# Mutating a nanobody against a DUF3539 family protein

The target was a DUF3539 family protein from Cyanobacteriota.

Target sequence: MNHQSNETYLNHPTFGLLYRICLIENDRELFTTLYAQRLFFIVVITSGNLTFEPISRSDARLLVENRLRKLRQSNVSHEYQKLNQVYQQTFQ

Starting nanobody, numbered sequentially along the chain: QLQLVESGGGLVQAGGSMRLSCAASRNIIDYVMGWHRQAPGKQRELVAKIFDVVPYYADSVKGRFTISRDNTKNTVYLQMNSLKVEDTAVYYCAAESVYTDDEYWGQGTQVTVSS

Backbone model:
Amino acid sequence: MNHQSNETYLNHPTFGLLYRICLIENDRELFTTLYAQRLFFIVVITSGNLTFEPISRSDARLLVENRLRKLRQSNVSHEYQKLNQVYQQTFQ
Amino acid sequence: QLQLVESGGGLVQAGGSMRLSCAASRNIIDYVMGWHRQAPGKQRELVAKIFDVVPYYADSVKGRFTISRDNTKNTVYLQMNSLKVEDTAVYYCAAESVYTDDEYWGQGTQVTVSS
């Protein structure tokens, strides 16, 4: 059921509310701004600390495409379809 | 078009310091500005990048290198301290748009760290 708890939203002190797009690998997750321009951050949560890595739109697109490929190869149909919808809405 | 010109490279002894500059031909506010490096026989790797006031560093340079920007001069700097022989590489300045797929690169500046 809820075997792993993930942050869906984070508040950035400068850029406001961020929304989680997907897991990238290990403890790295991709976030984007919710209410403003489409800015992208890789977020790492370690020992209660947050690290925000700003990335370009093209790098964010590549990361999501790589995650979609991995999900398709792992036959995780529900997660794939959800992320693909976000991908189309964000990068189309 | 955005043009990037790196300067400040050269020869330095291990343990020394060096500052690289990257002058942009236009406003850099909407770009993730960064430094990448490529050593002989290796793939190009990220060193540091910055958007607005949010910097990011590769683990290999944390605590030794500092990236900064001066938007009034359209210039990005890389302060490199405690240099090691393994920092020897060609250093490239990059500008990557946060809104479009636009990406621009400088021609690079050589940094050589002697033992």

All structures and binding outcomes here were computed, not measured.

## Candidate 1: V54L

With V54L, the nanobody's engagement with the target was predicted to be enhanced. The starting design had no reliable placement, whereas the new leucine in CDR2 nestled against target residues F15, F41, F52 and P54. Leucine reaches farther than valine, which plausibly let it fill this hydrophobic patch. This candidate became the baseline, the design on which further mutations were made.

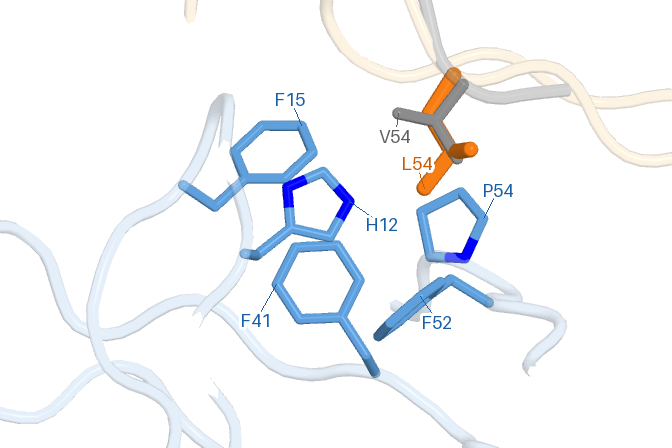
V54L with target residues H12, F15, F41, F52 and P54 in blue, the old side chain in gray and the new one in orange. These views use one predicted model apiece and draw its polar contacts as dashes; the text counts only contacts that most of the models share.

## Candidate 2: L54H

When the binder carried L54H, its predicted affinity fell sharply. Leucine had rested against three target phenylalanines and a proline, but with histidine no convincing complex emerged. A polar ring probably suited that oily surface poorly, and L54 stayed.

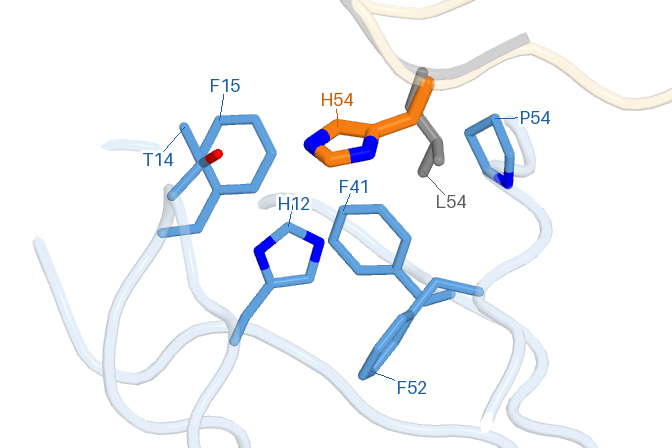
L54H with target residues H12, T14, F15, F41, F52 and P54.

## Candidate 3: D52G

For D52G, modelled binding deteriorated greatly relative to the baseline. The aspartate had leaned on target F15, and without it the nanobody's position became uncertain. Glycine may have both removed that contact and loosened the loop carrying L54. D52 was retained.

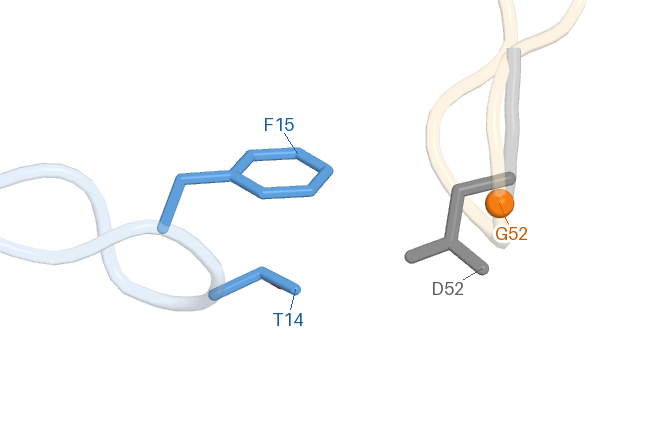
D52G beside target residues T14 and F15.

## Candidate 4: T100W

In terms of predicted binding, T100W was a large step backward. This CDR3 threonine had only grazed target R57, yet the tryptophan variant could not be placed reliably. So light a contact does not explain the loss, though the bulky ring may have disturbed the loop. The mutation was dropped.

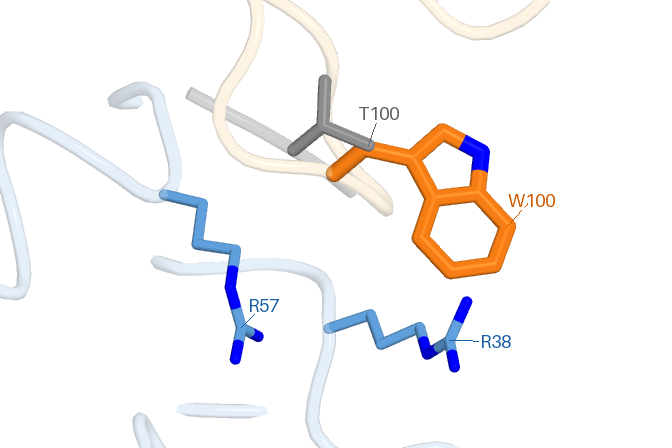
T100W near target residues R38 and R57.

## Candidate 5: V53I and P55T

The modelled interface after V53I and P55T was plausibly much more stable. Binder V53 had just brushed target T14, while isoleucine settled against both T14 and F15. Binder P55 had made no lasting contact, and threonine lightly touched target F52. Wider nonpolar coverage or release from proline's rigid backbone could have helped. Both mutations entered the baseline.

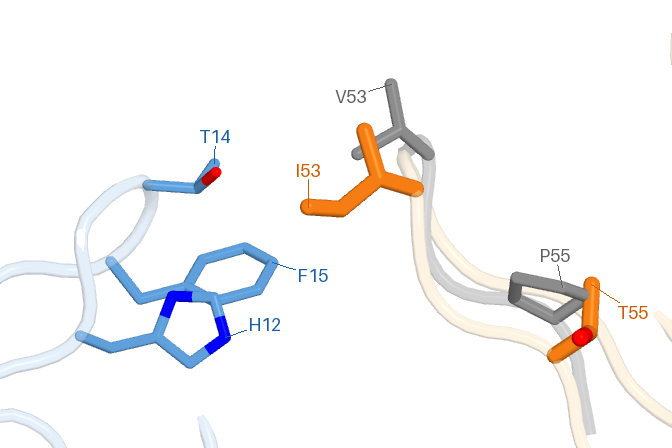
V53I and P55T with target residues H12, T14 and F15.

## Candidate 6: L54I and E96Q

For the L54I and E96Q variant, predicted binding deteriorated severely. Isoleucine kept leucine's four target partners, but neighboring binder residue I53 lost its hold on target F15. In CDR3, glutamine stayed against target S56 while removing a negative charge near target D59. The lost CDR2 contact was a possible cause, although this pair alone could not assign blame. The baseline stood.

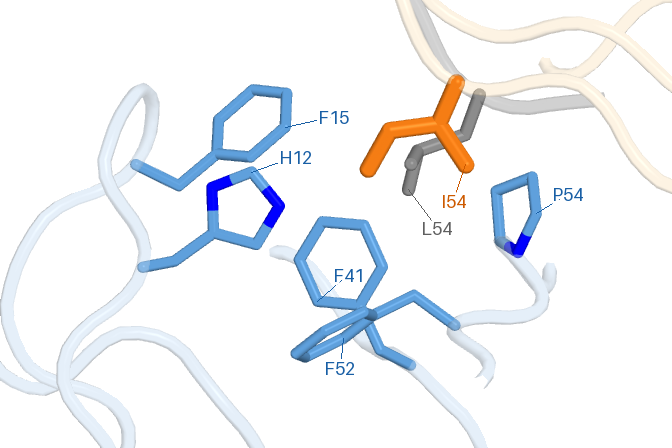
L54I among target residues H12, F15, F41, F52 and P54.

## Candidate 7: E96D and Y99R

Once the binder took on E96D and Y99R, its engagement was expected to be impaired. Aspartate still lay against target S56 and still put a negative charge near target D59. Binder Y99 had contacted target Q37 and L39, with a hydrogen bond to Q37; arginine kept only the packing against Q37. Losing the aromatic ring may have mattered. Neither mutation was kept.

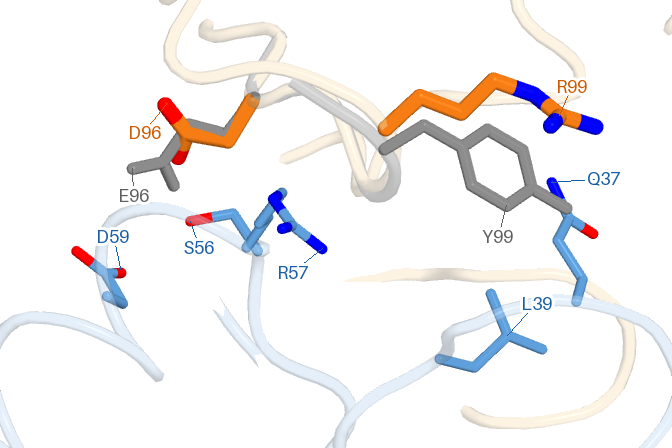
E96D and Y99R with target residues Q37, L39, S56, R57 and D59.

## Candidate 8: E96R and V98D

With E96R and V98D, computed affinity dropped steeply. Binder E96 had sat near target S56 and D59, and V98 against target L39, but the variant had no dependable binding mode. Arginine might in principle complement D59, yet its bulk, or an aspartate facing the nonpolar L39, could have outweighed that. Both were discarded.

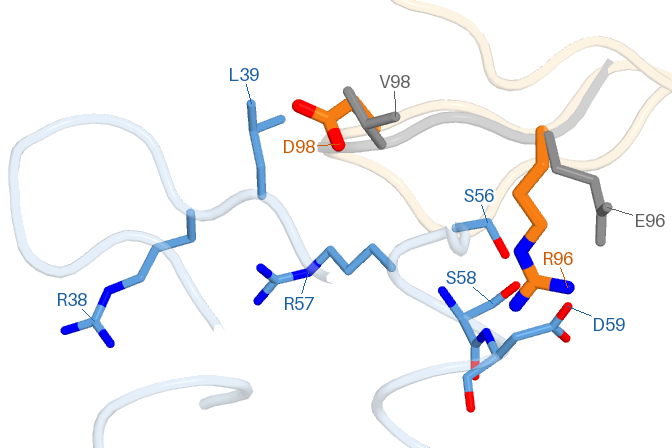
E96R and V98D laid onto the earlier design's pose, with target residues R38, L39, S56, R57, S58 and D59.

## Candidate 9: S97F and T100S

Relative to the baseline, S97F and T100S made predicted binding far worse. Binder S97 had shared a backbone-to-backbone hydrogen bond with target R57, while T100 skimmed target R57 and S58. No clear complex remained. Phenylalanine may have been too large where the backbones met, though the mutations were not tested separately. Neither was carried forward.

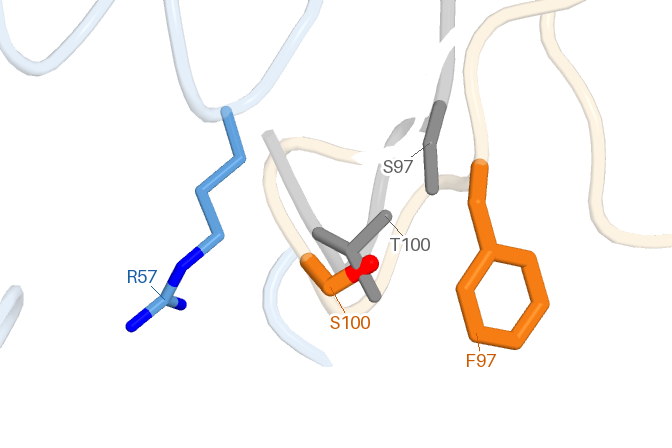
S97F and T100S beside target residue R57.

## Candidate 10: I53V and L54I

The pairing of I53V and L54I was a step backward in modelled binding. Valine at binder position 53 held on to target T14 but no longer reached F15, while I54 touched the same four residues as leucine had. Thinner coverage of F15 was a plausible cost, and the baseline was unchanged.

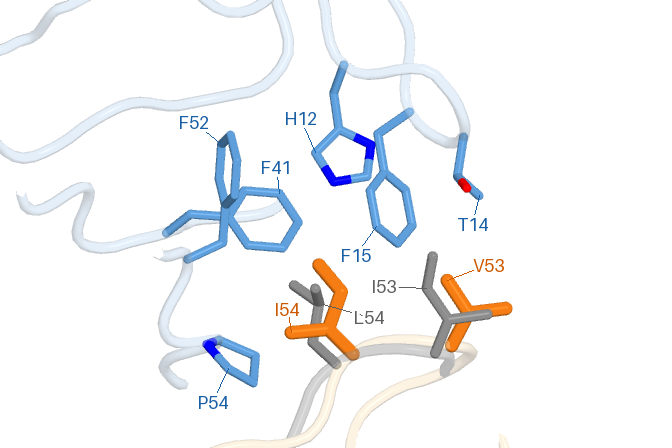
I53V and L54I with target residues H12, T14, F15, F41, F52 and P54.

## Candidate 11: Y99H and D101E

After Y99H and D101E, the interface was predicted to be far less stable. Binder Y99 had engaged target Q37 and L39, and D101 had formed a salt bridge with target R61. The variant lacked a trustworthy placement. Histidine offers less nonpolar surface and glutamate holds its charge farther out, so either could have spoiled the fit. Both were left behind.

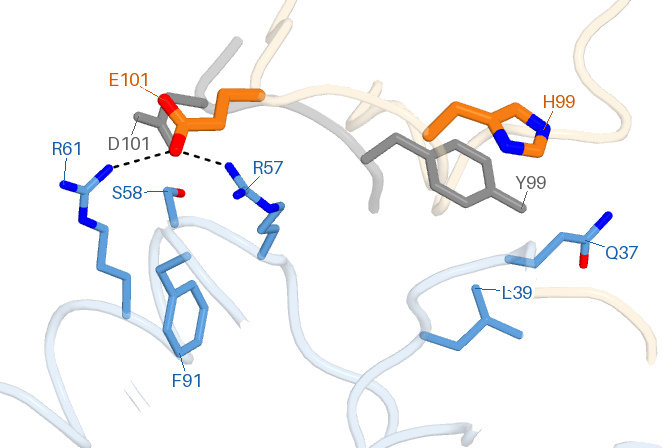
Y99H and D101E with target residues Q37, L39, R57, S58, R61 and F91.

## Candidate 12: E96Q

For the E96Q variant, computed binding improved. Glutamate had held a negative charge close to the target's negatively charged D59. Glutamine, similar in size but neutral, kept the contact with target S56 and formed a hydrogen bond to D59, apparently trading repulsion for attraction. E96Q joined the baseline. This suggested that candidate 6 had suffered from L54I or from the combination.

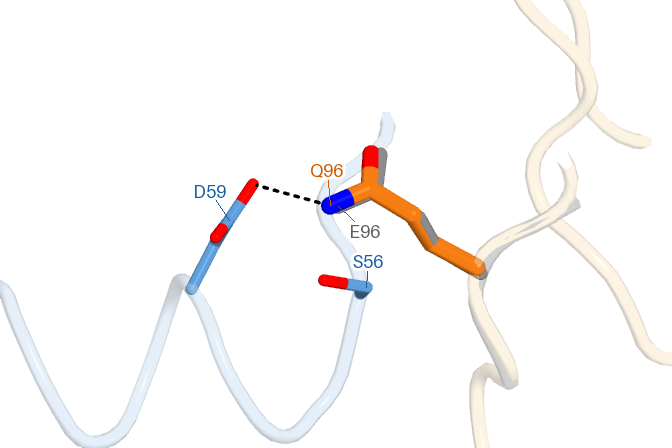
E96Q beside target residues S56 and D59.

## Candidate 13: I29T and S97G

When the binder took on I29T and S97G, its predicted engagement was enhanced. Position 29 in CDR1 made no persistent target contact before or after. G97 preserved the backbone hydrogen bond to target R57, and binder Y99 gained a contact with target R38. Glycine may have let CDR3 settle more comfortably, but an indirect effect of T29 could not be excluded. Both were adopted.

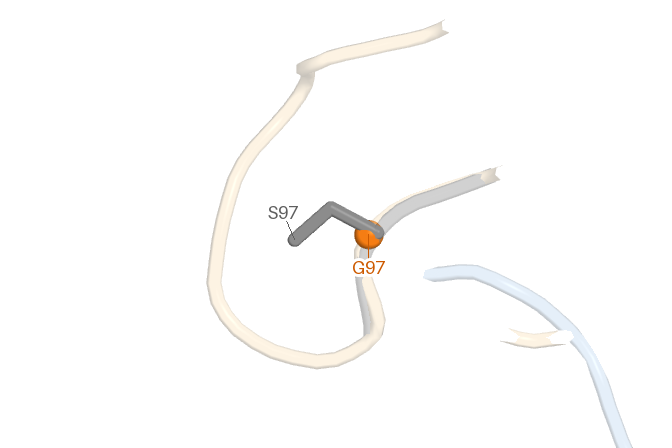
S97G, with no target residue near enough to be drawn.

## Candidate 14: V32N

With the binder carrying V32N, expected affinity fell a long way. This CDR1 valine had pressed against target I55 and S56, and asparagine left the binding geometry unresolved. A polar amide was probably a poor substitute in that snug contact, so V32 remained.

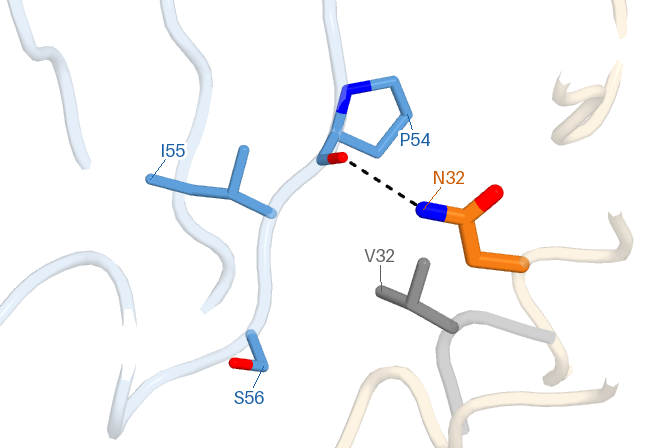
V32N with target residues P54, I55 and S56.

## Candidate 15: D52V and I53R

For D52V and I53R, modelled binding deteriorated markedly against the baseline. Both original residues had touched target F15, with I53 also on T14. The nanobody now sat differently: V52 met target E7 and R20, while R53 formed a salt bridge with target E29 but lay near the likewise positive R20. The new contacts apparently did not make up for the old arrangement, and the pair was rejected.

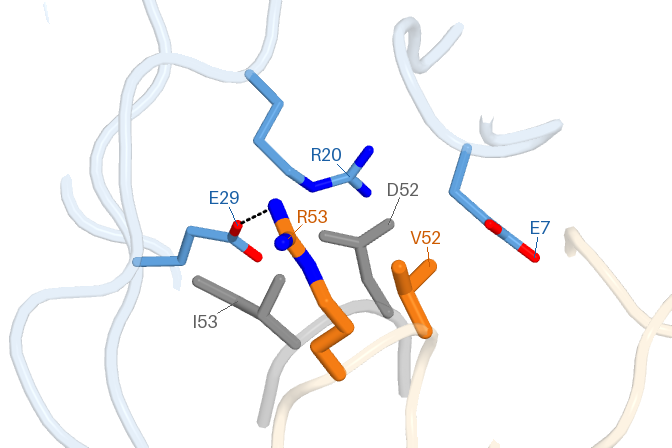
D52V and I53R with target residues E7, R20 and E29, the old binder laid onto the new pose.

## Candidate 16: L54I

In terms of predicted binding, L54I alone was a step backward. Isoleucine still met target F15, F41, F52 and P54, and binder V32 even gained a contact with target P54. However, binder I53 lost target F15, as in candidate 6. Isoleucine branches closer to the backbone than leucine, which may have nudged its neighbor out of place. L54 was kept.

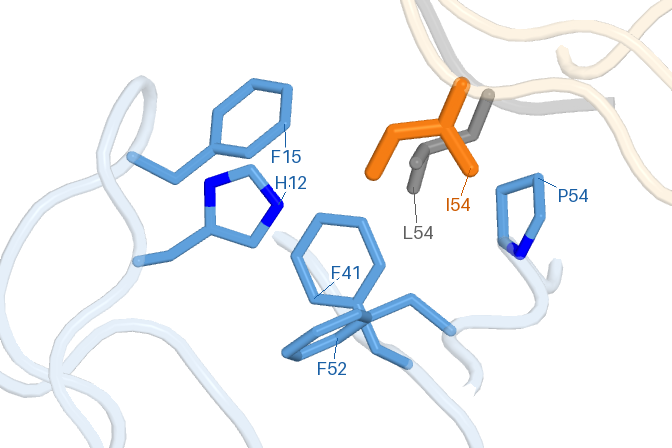
L54I with target residues H12, F15, F41, F52 and P54.

## Candidate 17: G97K and D101E

The computed interface after G97K and D101E was plausibly much less stable. Binder G97 had bonded to the backbone of target R57, while D101 formed salt bridges with target R57 and R61 and rested on S58. The variant found no well-defined position. Lysine may have added unwelcome bulk and positive charge near R57, or glutamate may have been too long. The baseline held.

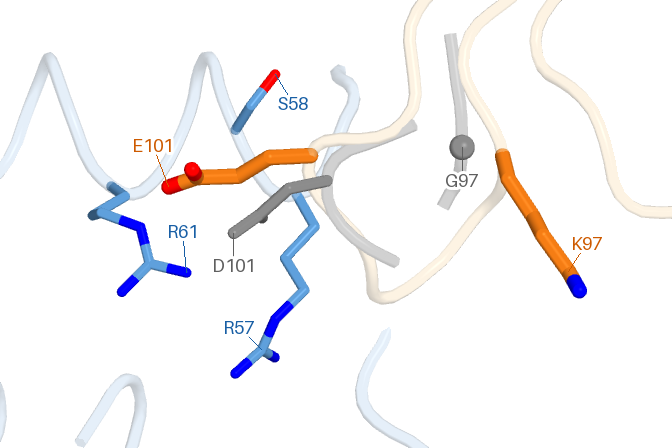
G97K and D101E laid onto the earlier design's pose, with target residues R57, S58 and R61.

## The resulting design

Candidate 13 was the best overall, carrying I29T, V53I, V54L, P55T, E96Q and S97G. It was predicted to bind far better than the start, with a confidently modelled interface.

Final sequence: QLQLVESGGGLVQAGGSMRLSCAASRNITDYVMGWHRQAPGKQRELVAKIFDILTYYADSVKGRFTISRDNTKNTVYLQMNSLKVEDTAVYYCAAQGVYTDDEYWGQGTQVTVSS

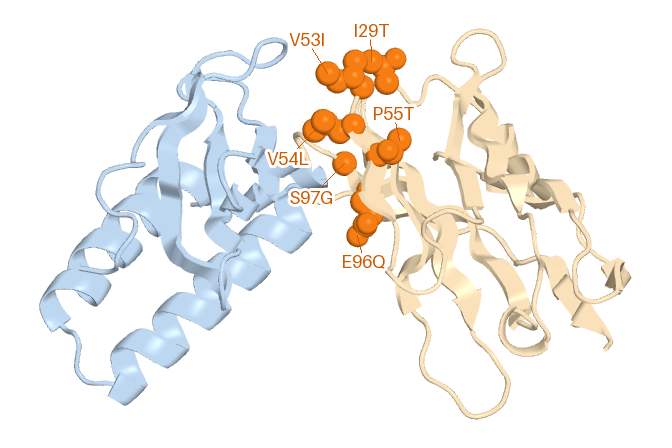
The whole final complex, with the target in pale blue, the binder in pale orange and side chains that differ from the start as orange spheres.

## What this target wants from a binder

In CDR2, the predictions favored carefully shaped hydrophobic side chains: leucine at 54 for the target's F15, F41, F52 and P54 patch, and isoleucine at 53, introduced alongside T55, for target T14 and F15. In the final model, binder D52 also touched F15 and F51 covered target L39 and P54. Binder K49 and Y56 met target E53, with the lysine forming a salt bridge there and a hydrogen bond to the backbone of P54. In CDR1, nonpolar V32 suited target I55 and S56.

In CDR3, they favored a neutral hydrogen-bonding glutamine at 96 facing target D59, and a small residue at 97 against the backbone of target R57. Nonpolar V98 and aromatic Y99 covered target L39, with the tyrosine also reaching Q37 and R38. The short, acidic D101 paired with target R57 and R61.

The predictions disfavored histidine or isoleucine at binder position 54, glycine at 52, asparagine at 32, tryptophan at 100 and a negative charge at 96. Bulk at 97, charge at 53 or 98, replacing Y99 and lengthening D101 also looked risky, though those changes were only seen alongside other mutations.